Design review of a minibinder against ribonuclease VapC

The target was ribonuclease VapC, with this sequence: MSQVVIDASYALACVMPDEQRPAGMRGVLGSELVAPFIWPLEVASAMRNGVRRRRFDLALARGLCSHLAALEVELVSPRVNDPLRHLELSTTHDLTPYDALYIDMALSRRCPMASHDARLVDAARGLGIEVLN

The starting minibinder had this sequence: MSSSLTEERKRRIKERFRERYEKAHEEGLGKKKLEKARAVYENSDEVLDAAGLDEEDKQILAAFQKLKVEGLEEAEARHQ

Folding the sequences together gives this model.
């Protein structure tokens, strides 16, 4: 099975106003999408920020959330949700604990990552993870 | 190459959602999953227009949602 780790930035680029759509969007949508359990919270945070900044209203944010939920990204929770483990992953990759989850997932599953976040893209490429545009 | 989904990608999307239907069905949630997917597809044009997507990008997302609904419908039909 071909899996792709998708982050919030890539998913948002598919639907948000005034975003450049990912060049590989068709191929990514045809893949098995997986993300850490925090993915829906990151999407919700971006939608909240967009509403607060008046990029769009709450009604549109709800519709966009429904479209992103409809991708049915498989959410993976750690068996042990330990603060020490998250700190160790963060320091290993020099990333926030949230971003480190994405890197760790792509490495452990040996699959590519779909992301437009510059820090995450740079980290992934430095570790030999294929990044899809 | 065409900008439309290839036949292989279409088949993979449908297969993925047939499998997702089967998992939801084991929990008694298959029909609810299909209803939700239909609602998203039916409202897709309105929502994506409001987001400012051009016709090509809307068609990419709408085609995905349509294939999802088709895969779910095919799996539901096996249980009739």
């Amino acid at each position: 099975m071909s899996q792709v780790v998708i982050d919030a930035s890539y998913a948002l680029a598919c639907v948000m106003p005034d975003e450049q759509r990912p060049a590989g969007m068709r191929g990514v949508l045809g893949s098995e999408l997986v993300a850490p359990f925090i993915w829906p919270l990151e999407v919700a945070s971006a939608m909240r920020n967009g509403v607060r900044r008046r990029r769009f209203d709450l009604a549109l944010a709800r519709g966009l959330c429904s479209h992103l939920a409809a991708l049915e990204v498989e959410l993976v929770s750690p068996r042990v949700n330990d603060p020490l483990r998250h700190l160790e992953l963060s320091t290993t990759h020099d990333l926030t604990p949230y971003d480190a989850l994405y890197i760790d997932m792509a490495l452990s599953r040996r699959c590519p990552m779909a992301s437009h976040d510059a820090r995450l893209v740079d980290a992934a490429r430095g570790l030999g993870i294929e990044v899809l545009n | 190459m065409s900008s439309s989904l290839t036949e292989e990608r279409k088949r993979r999307i449908k297969e993925r959602f047939r499998e997702r239907y089967e998992k939801a069905h084991e929990e008694g949630l298959g029909k609810k999953k299909l209803e939700k997917a239909r609602a998203v597809y039916e409202n897709s044009d309105e929502v994506l227009d409001a987001a400012g997507l051009d016709e090509e990008d809307k068609q990419i997302l709408a085609a995905f949602q349509k294939l999802k609904v088709e895969g779910l419908e095919e799996a539901e039909a096996r249980h009739q």

All structures and binding outcomes here were predicted by computation, and none was measured in an experiment.

The first trial made I60V in the binder's third helix, where Ile60 lay against the target's Met25 and Arg26. With this mutation, the predicted interaction was about as strong as in the starting design, which remained the template. Valine reached both residues, suggesting that the extra carbon of isoleucine added little.

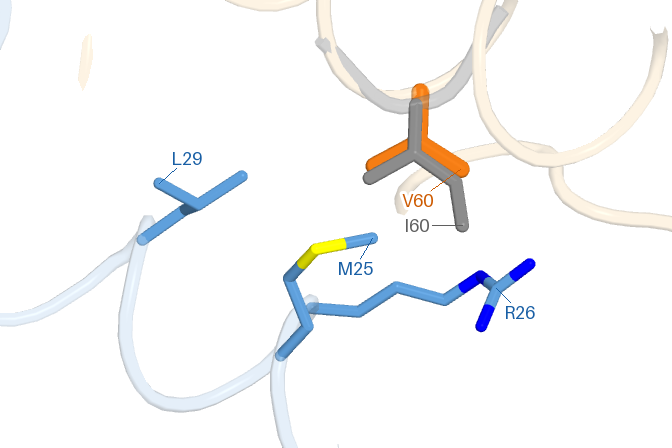
I60V beside the target's Met25, Arg26 and Leu29, with the old side chain in gray, the new one in orange and target residues in blue. Here and below, any dashes link polar atoms that lie close in one sampled model; the text counts only contacts that most of the models share.

L48K changed a leucine in the binder's second helix that rested on the target's His67. The variant was predicted to perform far worse than the template, and it could not be placed on the target with confidence. A charged lysine may have been costly to bury where leucine had covered the histidine ring.

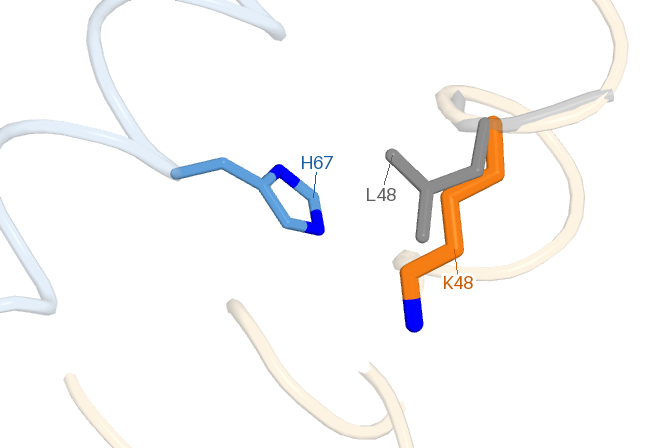
L48K, laid onto the template's pose, near the target's His67.

A51S altered the same helix, where Ala51 touched the target's Leu60. The variant was predicted to be a much weaker binder. No reliable bound arrangement emerged, perhaps because even a small hydroxyl group was unwelcome against this hydrophobic part of the target.

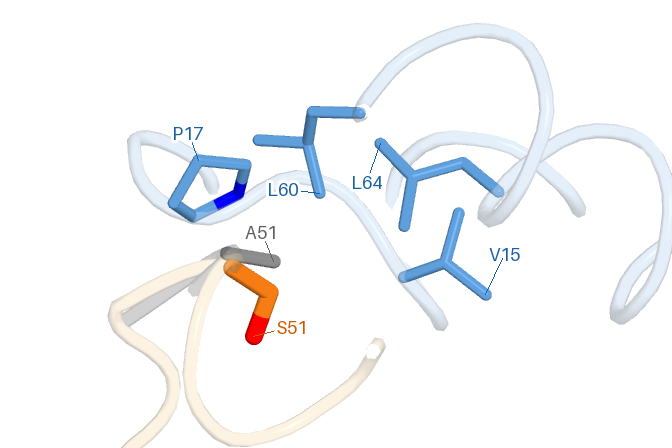
A51S with the target's Val15, Pro17, Leu60 and Leu64.

R9Q replaced an arginine in the binder's first helix that lay against the target's Arg26. Next to the template, the variant was predicted to bind better. Glutamine kept that contact, while the binder's Glu56 gained a salt bridge to Arg26 and its Ile13 reached the target's Leu29. Removing a positive charge beside Arg26 probably relieved repulsion. This variant became the template.

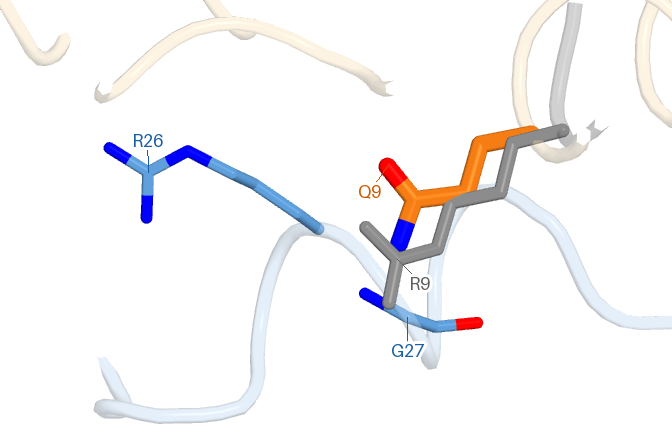
R9Q beside the target's Arg26 and Gly27.

Q65F changed a third-helix glutamine that only grazed the target's His67 and Ala70. In predicted binding it matched the template and was not carried forward. Phenylalanine settled against both residues, but the binder's Ser44 traded its hydrogen bond to His67 for simple packing. The gains and losses may have cancelled.

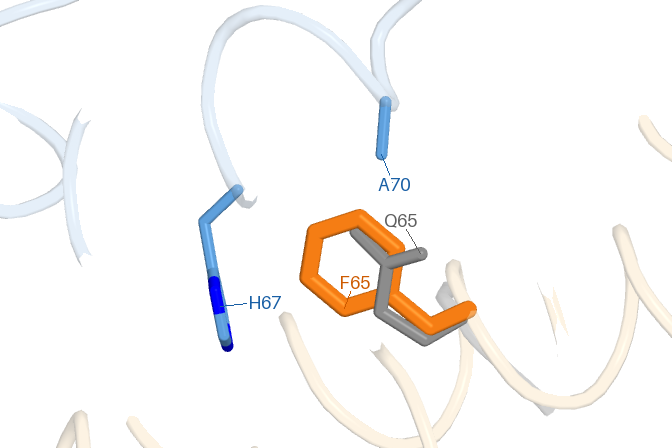
Q65F with the target's His67 and Ala70.

L53F was made in the loop between the binder's second and third helices, where Leu53 contacted the target's Val15 and Arg21. Its predicted affinity came out far behind the template's. Phenylalanine kept both partners, but the binder's Ile13 lost the target's Leu29 and its Val40 lost Ala70. The binder's Glu19 also came near the like-charged Glu32 of the target. The larger ring may have shifted the whole binder.

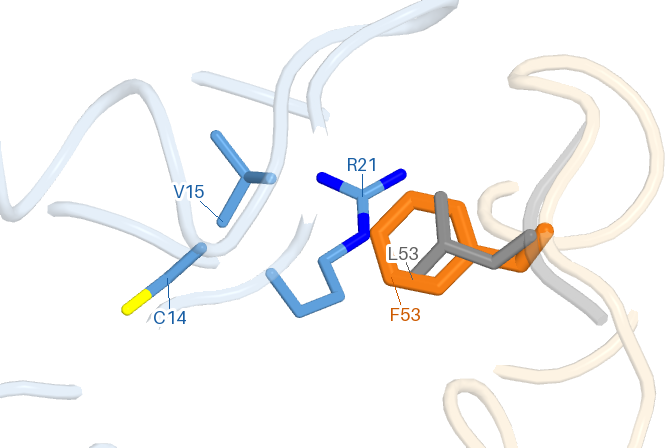
L53F with the target's Cys14, Val15 and Arg21.

F64Y added a hydroxyl to the third-helix ring that sat on the target's Leu29 and Leu71. Once it was made, the predicted interaction was severely undermined. Tyrosine kept both contacts and formed a hydrogen bond to the Leu71 backbone, while the binder's Arg20 lost a salt bridge to the target's Glu32. The new bond apparently did not repay the cost of putting a polar group between leucines.

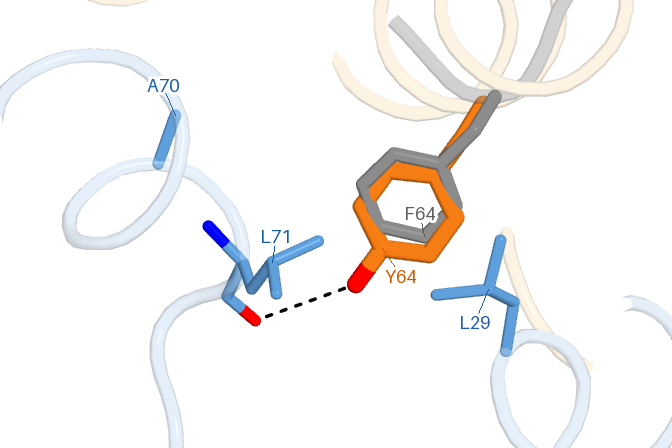
F64Y with the target's Leu29, Ala70 and Leu71.

Q9K returned to the binder's Gln9, which leaned on the target's Arg26. The variant was predicted to perform worse than the template. Lysine held no lasting contact with the target, and the backbone hydrogen bond from the binder's Ser3 to Arg26 disappeared. Both arginine and lysine had now trailed glutamine here, consistent with repulsion between positive charges.

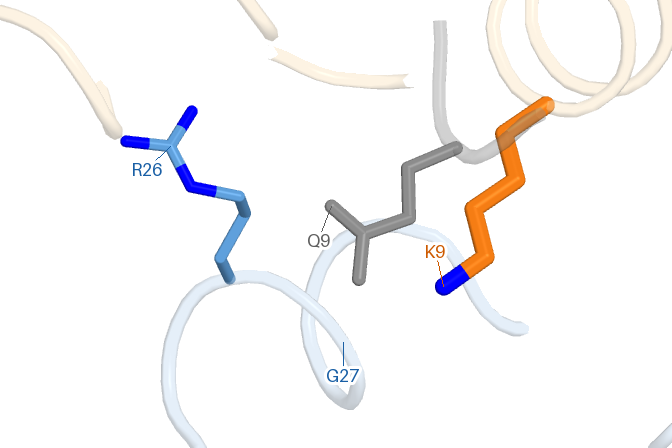
Q9K near the target's Arg26 and Gly27.

L61R changed a third-helix leucine in light contact with the target's Cys14, Val15, Met25 and Leu29. The variant was predicted to be by far the weaker binder. Arginine touched Val15 and hydrogen-bonded to the Cys14 backbone, but it brought its charge close to the target's Arg21. The binder's Val40 and Ser44 also lost contacts with His67. Repulsion and a poor match to the nonpolar surroundings were likely causes.

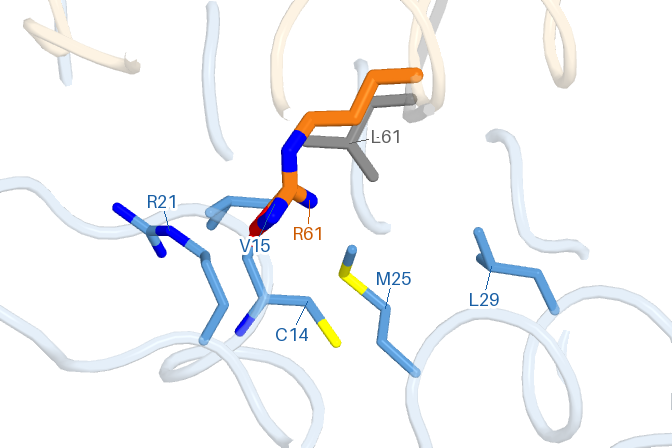
L61R with the target's Cys14, Val15, Arg21, Met25 and Leu29.

F17Y modified a first-helix ring that lay against the target's Glu72. In the prediction, the variant bound much worse than the template. Tyrosine still touched Glu72, but contacts along the helix rearranged, with the binder's Gln9 leaving the target's Arg26 and its Ile13 leaving Leu29. The contacts did not explain why one hydroxyl cost so much.

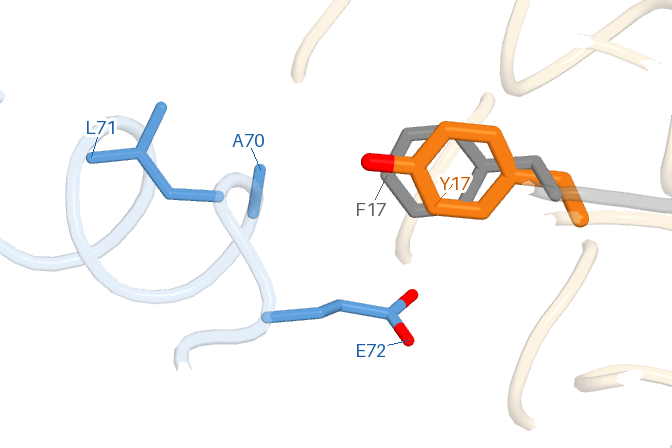
F17Y with the target's Ala70, Leu71 and Glu72.

R20G removed a first-helix side chain that formed salt bridges with the target's Glu32 and Glu72 and a hydrogen bond to the Glu72 backbone. The variant underperformed the template in predicted binding. Glycine made no stable contact, so the acidic patch lost a partner. Its flexibility may also have loosened the helix.

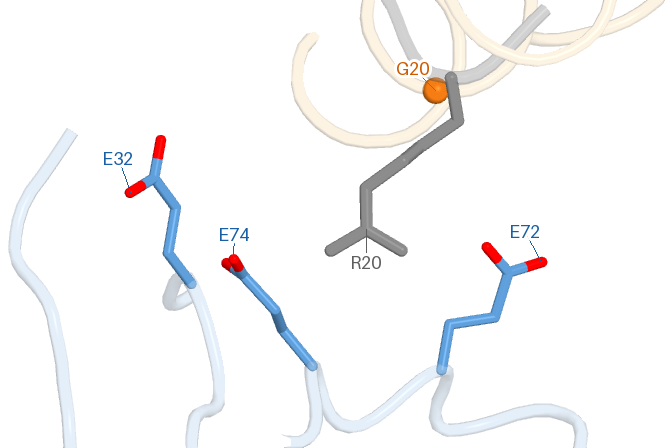
R20G near the target's Glu32, Glu72 and Glu74.

F64K was another mutation of the binder's Phe64, the ring on the target's Leu29 and Leu71. Its predicted affinity fell far below the template's, and no dependable placement was found. Together with the tyrosine result, this suggested that the site needed a fully nonpolar side chain.

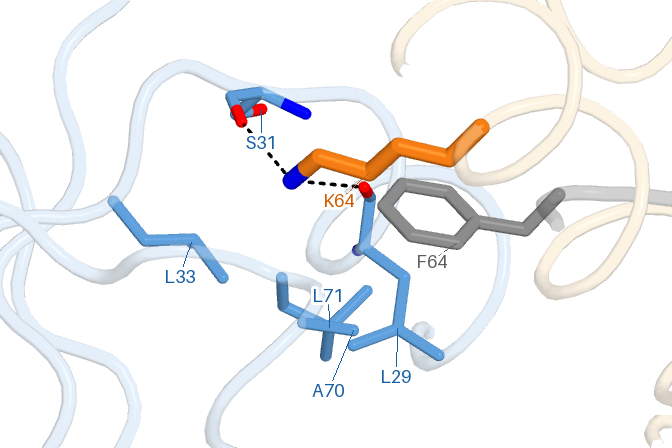
F64K with the target's Leu29, Ser31, Leu33, Ala70 and Leu71.

V47T changed a second-helix valine that rested on the target's Gly63 and His67. This mutation weakened the predicted interaction. Threonine kept both contacts, but the binder's Val40 lost the target's Ala70 and its Ala51 lost Leu60. Since threonine and valine have nearly the same shape, added polarity was the likely cause.

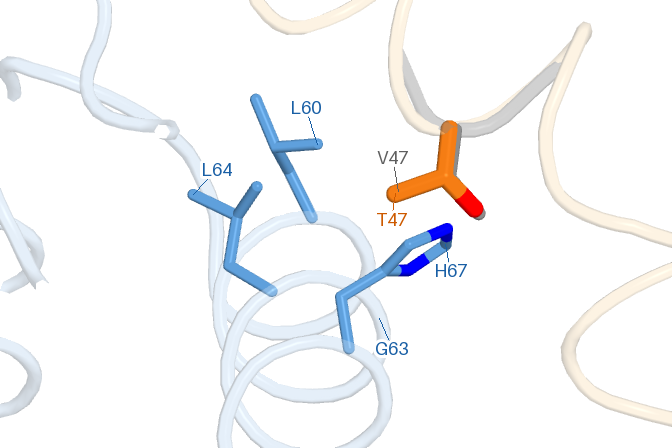
V47T with the target's Leu60, Gly63, Leu64 and His67.

D57E lengthened a third-helix aspartate that lay against the target's Arg21 and formed a salt bridge with it. The variant was predicted to perform on par with the template and was not kept. Glutamate preserved both interactions, suggesting that the flexible arginine could meet an acid of either length.

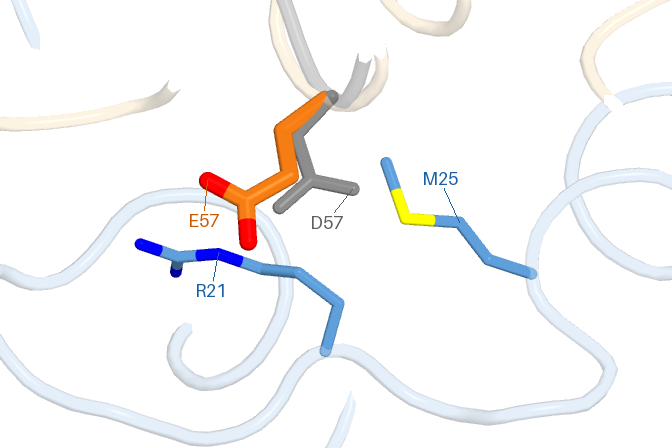
D57E with the target's Arg21 and Met25.

L48N revisited the binder's Leu48, which covered the target's His67. The variant was predicted to be the weaker binder. Asparagine replaced that packing with a hydrogen bond to His67, and the binder's Val40 lost the target's His67 and Ala70. The position appeared to prefer a hydrophobic residue, with a neutral polar one costing less than the charged lysine had.

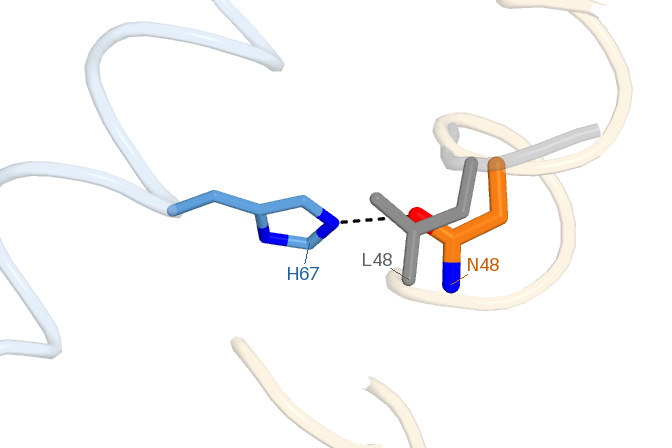
L48N beside the target's His67.

V40W enlarged a second-helix valine that touched the target's His67 and Ala70. Next to the template, the variant was predicted to bind better. Tryptophan kept both contacts, extended onto the target's Ser66 and hydrogen-bonded to it, including to its backbone. The binder's Arg16 gained contacts with the target's Leu29, Ser31 and Leu33, although its Ile13 and Ser44 lost some of theirs. The indole probably helped by covering more of the target helix while supplying a hydrogen-bond donor. This variant, carrying R9Q and V40W, became the template.

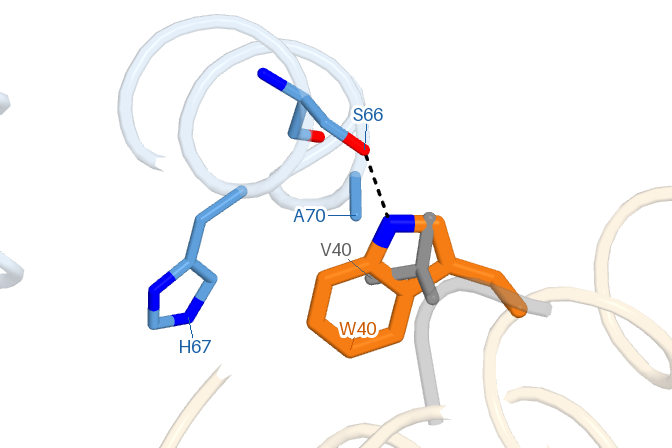
V40W with the target's Ser66, His67 and Ala70.

A51G removed the methyl group of the binder's Ala51, which in this template only brushed the target's Pro17, Leu60 and Leu64. The variant fell far short of the template in predicted binding, and its position on the target was uncertain. With serine also poorly tolerated, alanine may have mattered both as a small nonpolar contact and as a better helix former than either replacement.

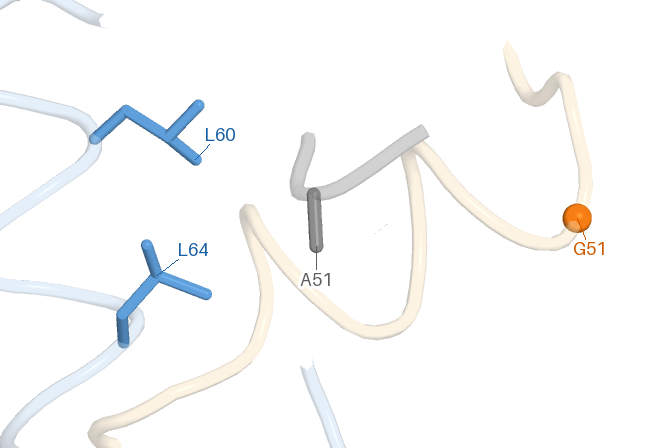
A51G, laid onto the template's pose, near the target's Leu60 and Leu64.

A50I changed the neighboring binder alanine, which made only slight contact with the target's Leu60. Its predicted affinity came out about even with the template's, and the mutation was not kept. Isoleucine packed more fully against Leu60, but the added contact brought no clear benefit.

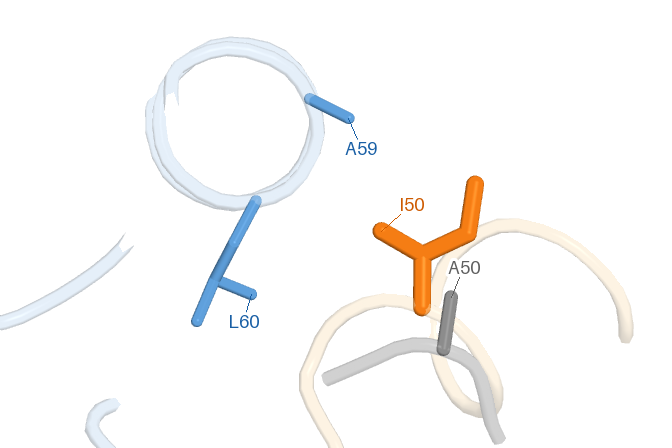
A50I with the target's Ala59 and Leu60.

The best design overall carried R9Q and V40W. It had a confidently modelled interface and was predicted to bind far better than the starting design.

Its sequence was: MSSSLTEEQKRRIKERFRERYEKAHEEGLGKKKLEKARAWYENSDEVLDAAGLDEEDKQILAAFQKLKVEGLEEAEARHQ

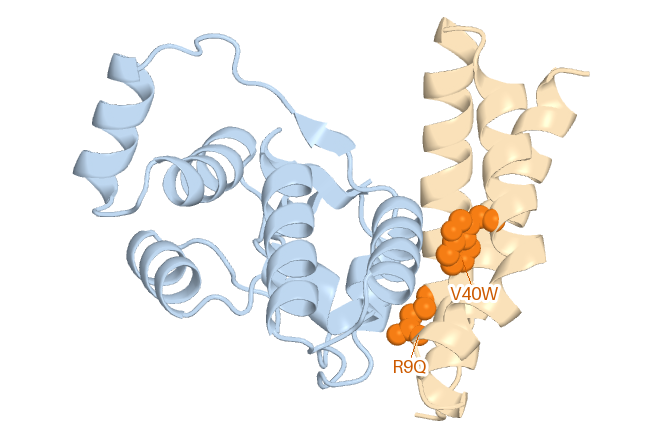
The final complex, with the target in pale blue, the binder in pale orange and the side chains that differ from the start as orange spheres.

The predictions favored a binder with nonpolar side chains at the heart of the interface: phenylalanine at position 64 on the target's Leu29 and Leu71, and tryptophan at 40 across its Ser66, His67 and Ala70. They also favored keeping the binder's Phe17, Val47, Leu48, Ala51, Leu53 and Leu61, although Val47, Leu48 and Ala51 were not prominent contacts in the final model. Positions 50, 60 and 65 tolerated the hydrophobic replacements tried, without gain.

Around that core, the predictions favored complementary charges. The target's Glu72 paired with the binder's Arg20, Lys33 and Lys68, while the binder's Arg16 hydrogen-bonded to the nearby target backbone. The target's Arg21 took either acid at binder position 57, and its Arg26 was suited by the binder's Glu56 and neutral Gln9. The changes to avoid, on these predictions, were positive charge near those target arginines, glycine at 20 or 51, a bulky ring at 53, and polar groups at 17, 47, 48, 51, 61 or 64, even where they offered a new hydrogen bond.